PACRG protein minibinder: a review of residue changes and their predicted effects

The target is PACRG protein from Clupeocephala, possibly a single domain of it, and the binder is a 74-residue minibinder.

Target sequence: SCAIQVGGFLQLCGRLLQVDIEKLDYYHYLPLFFDGLCETEHPYEFFARQGIHDMLEHGGSKILPTVPQLIIPIKNALNTRNRQVICTTLKVLQHLVVSGEMVGEALVPYYRQILPILNIFKNINNPS

Starting binder sequence: MELSKEELKEALKKFKERAKKAEKIAKELEKQAEKAKKKGGGGAEAIIILLQIYIKLLKFNKMIIEILEEALKQ

Every structure and every binding outcome described here was computed by a model, and none of it is an experimental finding.

The first candidate carried the swap p.Phe60Met, made in the starting sequence, which was the working design at that point. Predicted binding was weaker, so the swap was dropped. Phe60 sat in the binder's second helix, against the target's Phe33 and Ala48. With Met there, the model no longer settled on a dependable placement for the binder, so no new contacts can be read. One plausible reason is that Met is nonpolar but lacks the flat aromatic ring that Phe offered to this greasy patch.

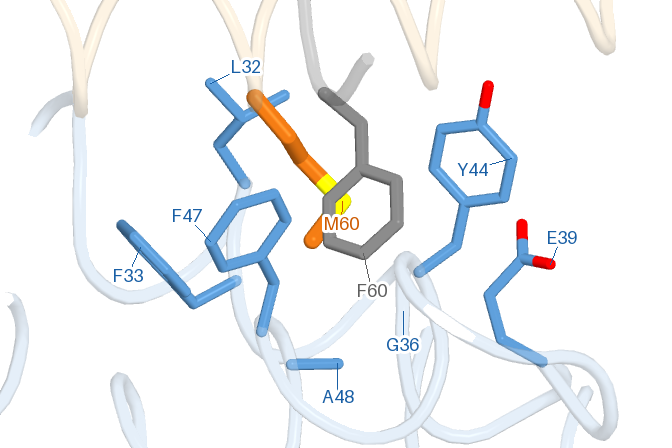
Close-up of p.Phe60Met, with the old side chain in gray, the new one in orange and target residues including Phe33, Phe47 and Ala48 in blue. Each close-up shows one of several predicted models, with close polar atoms joined by dashes; only those that persist from model to model count as bonds in the text.

The next candidate tested p.Lys14Glu in the binder's first helix. Predicted binding was weaker, and Lys14 stayed. In the working design Lys14 lay along the target's Pro43 and Tyr44, and its backbone also hydrogen-bonded to Tyr44. The Glu version gave no reliable pose. The swap reversed the side chain's charge, which may be what this spot tolerated poorly, although no charged target partner was modelled for Lys14.

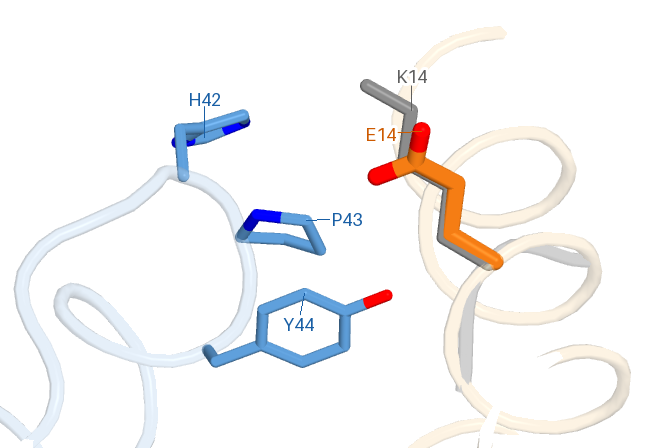
Close-up of p.Lys14Glu, with the variant laid onto the earlier design's pose beside the target's His42, Pro43 and Tyr44.

Then came p.Ala11Leu, one helical turn before Lys14. Predicted binding was far stronger, and this candidate became the working design. Ala11 had touched the target's Pro43 and Phe47, and Leu11 met the same two residues. The likely gain was a larger nonpolar side chain against a nonpolar surface. The whole binder also shifted, however. Ile53 now reached the target's Cys38 and Asn76, and Lys56 reached Asp35, while Leu3 lost Phe46 and Phe47 and Leu68 lost Phe47. The improvement therefore cannot be assigned to the contacts of residue 11 alone.

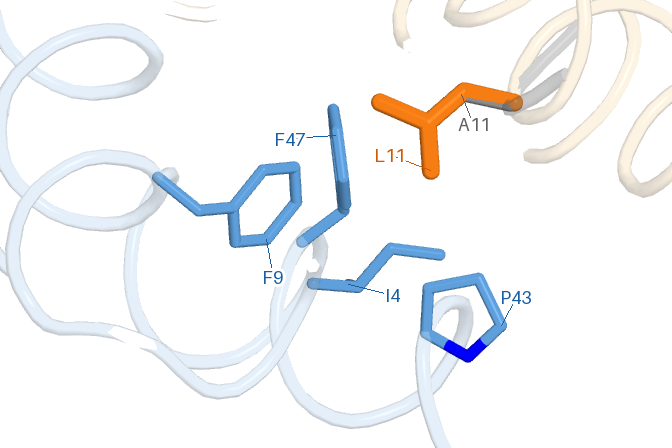
Close-up of p.Ala11Leu, with the old binder laid onto the new pose near the target's Ile4, Phe9, Pro43 and Phe47.

With Leu11 in place, a candidate carried p.Leu57Phe in the second helix. Predicted binding was much weaker, and the working design was unchanged. Leu57 had rested against the target's Gly36, Cys38 and Glu39. The model found no trustworthy pose for the Phe version. Phe is bulkier than Leu, and the space beside these residues may not have accommodated it.

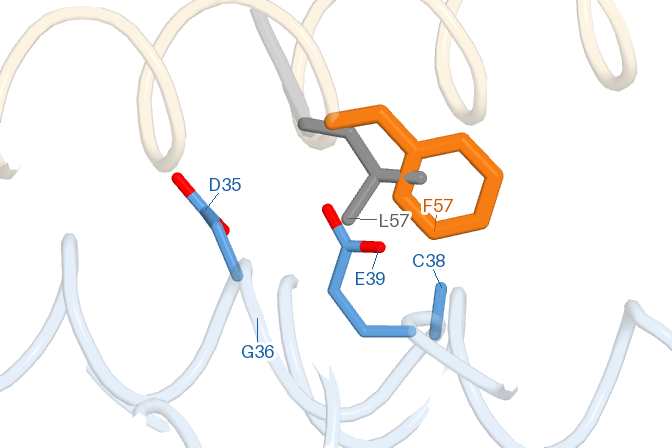
Close-up of p.Leu57Phe beside the target's Asp35, Gly36, Cys38 and Glu39.

Residue 11 was revisited with p.Leu11Tyr. Predicted binding was much weaker, so Leu11 was kept. Leu11 was in contact with the target's Pro43 and Phe47, and the Tyr variant had no dependable pose in which to look for replacements. Tyr brings both extra size and a polar hydroxyl group. Either could have been at fault here, and this swap alone could not separate them.

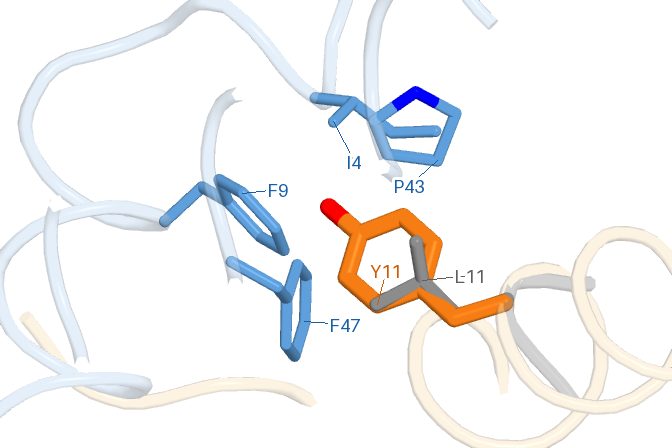
Close-up of p.Leu11Tyr, with the variant laid onto the earlier design's pose near the target's Ile4, Phe9, Pro43 and Phe47.

Another candidate changed the second helix through p.Ile53Met. Predicted binding was much weaker, and the swap was not carried forward. Ile53 had touched the target's Cys38 and Asn76; Met53 kept Cys38 but lost Asn76. Both side chains are nonpolar, so polarity does not account for the drop. Met's longer, more flexible chain may simply have filled this spot less well.

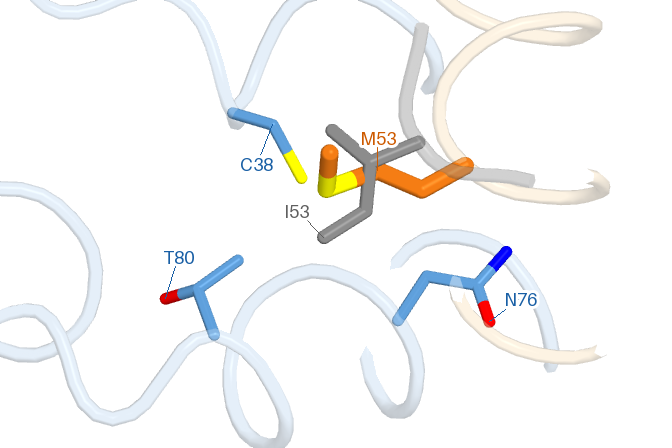
Close-up of p.Ile53Met beside the target's Cys38, Asn76 and Thr80.

One turn further along the same helix, the swap was p.Lys56Ala. Predicted binding was stronger, and the working design now carried Ala56 together with Leu11. This went against a simple count of charge pairs, because Lys56 had formed a salt bridge with the target's Asp35 and Ala56 only rested against that residue. Elsewhere, Arg18 gained a salt bridge with Glu41 and Ile53 gained contacts with Asn79 and Thr80, while Phe15 lost Pro43. Lys59 also paired with Asp35 in this design, so the charge on Lys56 may have been dispensable.

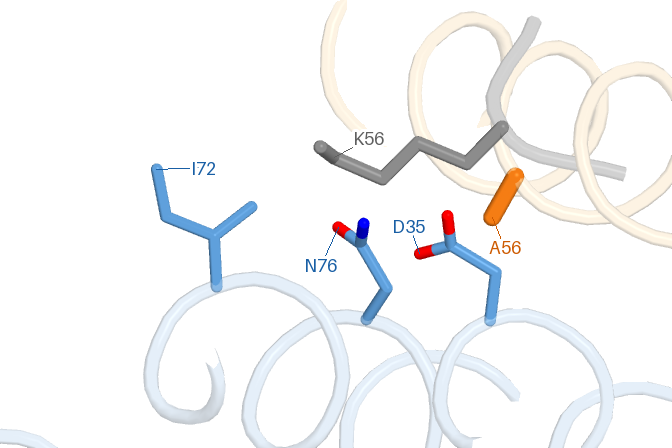
Close-up of p.Lys56Ala near the target's Asp35, Ile72 and Asn76.

A candidate with p.Glu70Met followed, toward the end of the second helix. Predicted binding was essentially unchanged, and Glu70 was retained. Glu70 had made only slight contact with the target's Leu16 and Gln18, and Met70 made no lasting contact at all. With so little at stake before or after, a neutral result is unsurprising.

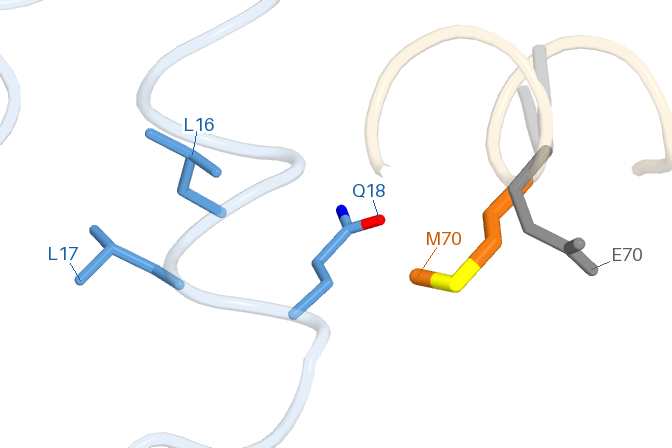
Close-up of p.Glu70Met near the target's Leu16, Leu17 and Gln18.

The swap p.Lys59Arg kept a positive charge in the second helix. Predicted binding held level, which gave no reason to replace the working design. Lys59 lay against the target's Leu32 and formed a salt bridge with Asp35, and Arg59 did both as well. The shared charge probably explains why the two were interchangeable.

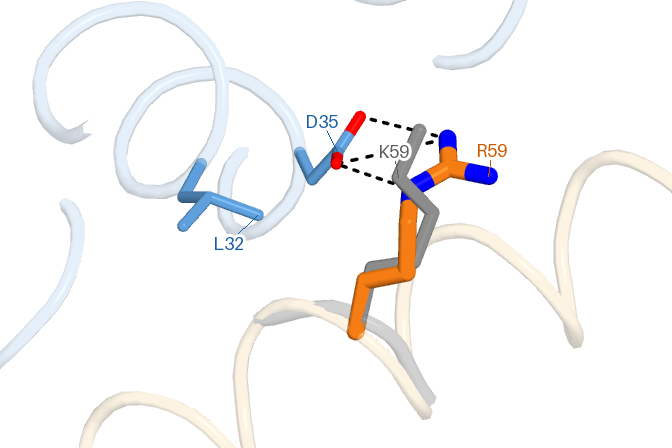
Close-up of p.Lys59Arg beside the target's Leu32 and Asp35.

At the binder's C-terminal end, p.Gln74Tyr was tried in the loop after the second helix. Predicted binding was about the same, and Gln74 stayed. It had only grazed the target's Leu16 and Gln18, and Tyr74 found no stable partner. The added aromatic ring evidently gained no foothold in the model.

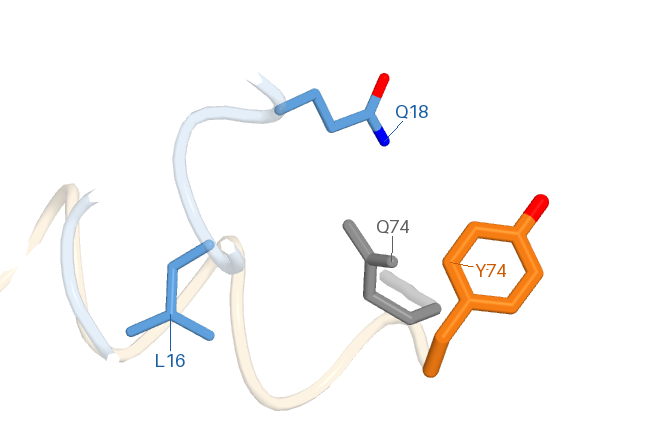
Close-up of p.Gln74Tyr near the target's Leu16 and Gln18.

Attention returned to the first helix with p.Phe15Leu. Predicted binding was weaker, and Phe15 was kept. Phe15 had sat against the target's Tyr44 and Phe47; Leu15 held Tyr44 but lost Phe47. Nearby, Lys14 lost its contacts with Pro43 and Tyr44, including the backbone hydrogen bond. Leu11 picked up Tyr44 and Ile64 picked up Phe9, without making up the difference. Leu is smaller and has no aromatic ring, which may explain the lost reach to Phe47.

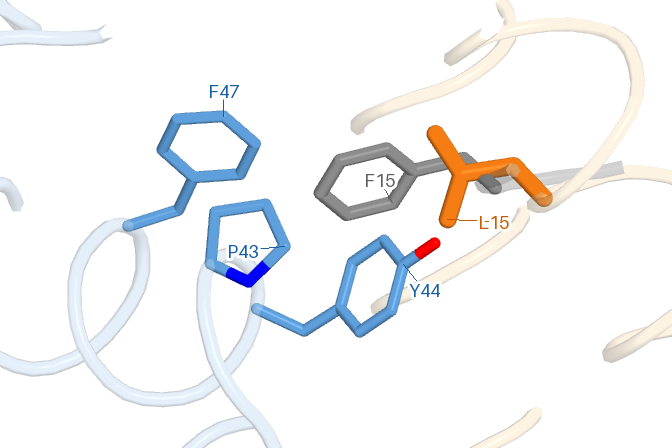
Close-up of p.Phe15Leu beside the target's Pro43, Tyr44 and Phe47.

The swap p.Phe60Met was then repeated in the improved background. Predicted binding was much weaker, so Phe60 remained. By now Phe60 touched the target's Phe33, Asp35, Gly36, Glu39, Phe47 and Ala48. Met60 kept all of these except Glu39, and the salt bridge between Lys59 and Asp35 disappeared. As before, loss of the aromatic ring is a reasonable explanation, but the surviving contacts do not by themselves account for so large a fall.

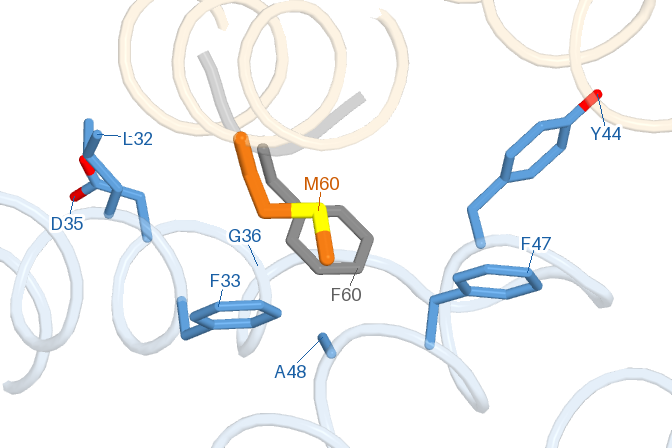
Close-up of p.Phe60Met in the later design, near target residues including Phe33, Asp35, Gly36, Phe47 and Ala48.

Residue 11 was tested once more, this time with p.Leu11Phe. Predicted binding was practically the same, and Leu11 was retained. Both side chains met the target's Pro43 and Phe47. Phe is large and aromatic like Tyr but has no hydroxyl, so the earlier trouble with Tyr more likely came from polarity than from size. That comparison is tentative, because the Tyr swap was made before Lys56 became Ala.

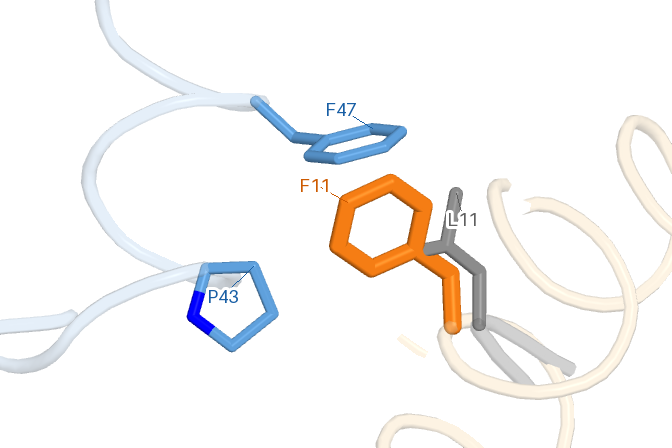
Close-up of p.Leu11Phe beside the target's Pro43 and Phe47.

Near the start of the second helix, p.Gln52Asn shortened a polar side chain. Predicted binding did not move appreciably, and the working design stood. Gln52 and Asn52 alike made only marginal contact with the target's Asn76. The two share the same polar amide chemistry, and neither appeared to contribute much.

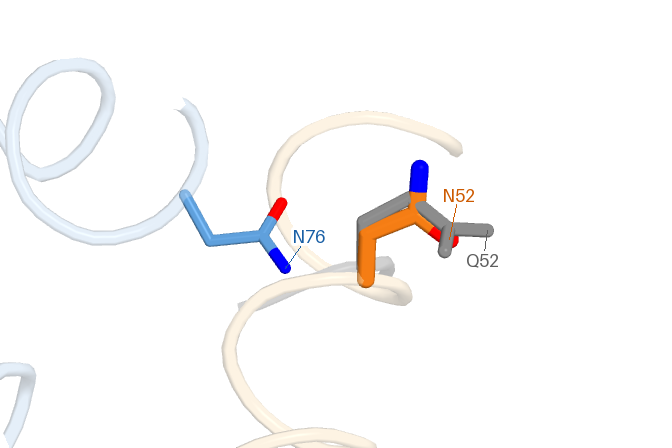
Close-up of p.Gln52Asn near the target's Asn76.

The next swap, p.Lys14Met, removed a charge without reversing it. Predicted binding was much weaker, and Lys14 was kept. Met14 still lay against the target's Pro43 and Tyr44 and kept the backbone hydrogen bond to Tyr44, so the local contacts do not explain the loss. Farther away, Ile53 lost Asn79 and Lys59 lost its salt bridge with Asp35. Met and Glu both lack the positive charge of Lys, which may matter here even though no direct partner was modelled.

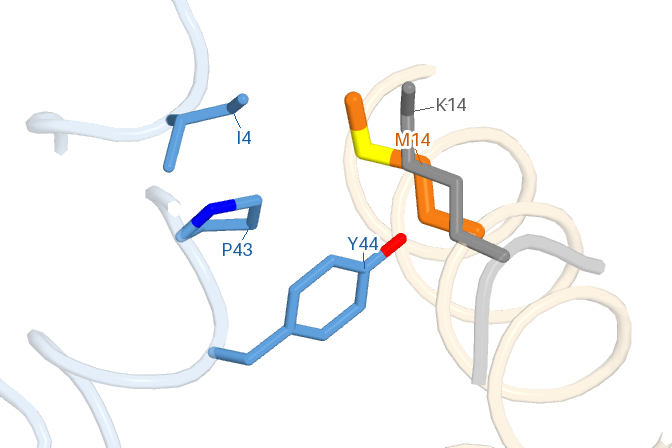
Close-up of p.Lys14Met near the target's Ile4, Pro43 and Tyr44.

One turn beyond Lys14, a candidate carried p.Arg18Ser. Predicted binding was much weaker, and Arg18 stayed. Arg18 had formed salt bridges with the target's Glu39 and Glu41 and lain against Tyr44. The Ser version had no dependable pose. Ser is short and uncharged, so it could not have replaced those salt bridges, and this probably underlies the drop.

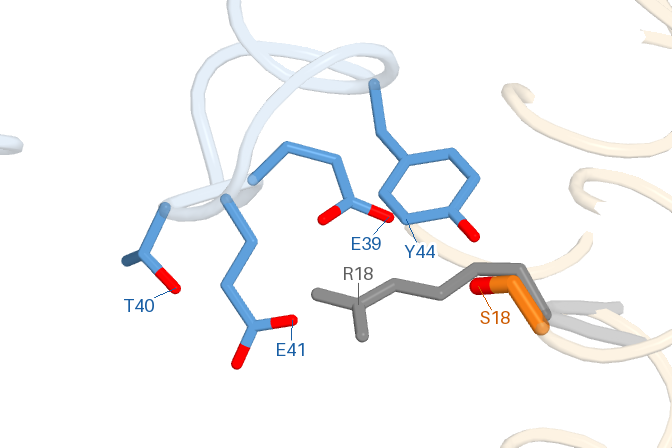
Close-up of p.Arg18Ser, with the variant laid onto the earlier design's pose near the target's Glu39, Thr40, Glu41 and Tyr44.

The best design overall was therefore the starting binder with p.Ala11Leu/p.Lys56Ala. Its predicted binding was far stronger than that of the start, and its interface was modelled with confidence.

Final binder sequence: MELSKEELKELLKKFKERAKKAEKIAKELEKQAEKAKKKGGGGAEAIIILLQIYIALLKFNKMIIEILEEALKQ

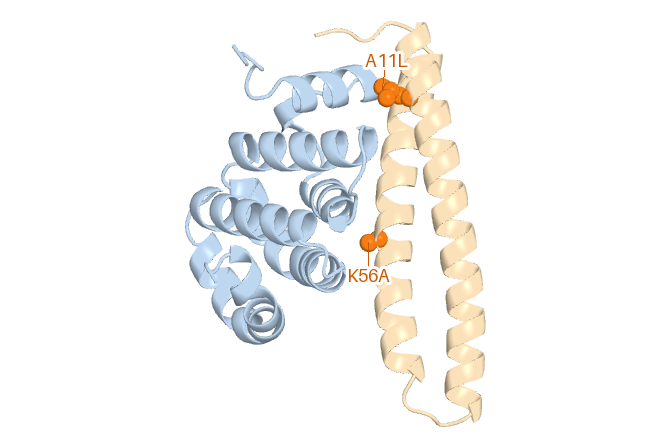
The whole final complex, with the target in pale blue, the binder in pale orange and the side chains that differ from the start shown as orange spheres.

For the next binder against this target, the predictions favor a nonpolar core flanked by well-placed positive charges. Around the target's Pro43, Tyr44 and Phe47, position 11 called for a sizeable nonpolar side chain: Leu and Phe were equivalent, while Ala and Tyr did worse in the backgrounds where they were compared. Position 15 favored Phe over Leu. Position 60, facing Phe33, Phe47 and Ala48, favored Phe over Met both times it was tested.

Along the target's Cys38 and Asn76, Ile53 was preferred to Met, and Leu57, beside Cys38 and Glu39, was preferred to Phe. Extra length or bulk at these two positions is best avoided unless the surrounding fit is redesigned.

Charge mattered by position. Arg18 suited the acidic Glu39 and Glu41, and Ser was a poor substitute. Lys14 outperformed both Glu and Met, though the contacts leave the reason uncertain. Either Lys or Arg served at position 59 opposite Asp35, whereas Ala was better than Lys at position 56, so adding another positive charge near Asp35 is not automatically helpful.

Positions 52, 70 and 74 touched the target only lightly, and the swaps tried there changed little. Met63, Ile64 and Ile67 also lined the modelled interface, against nonpolar target residues including Leu32, Phe33 and Leu16, but they were never varied, so keeping them nonpolar is a sensible default and not a tested lesson.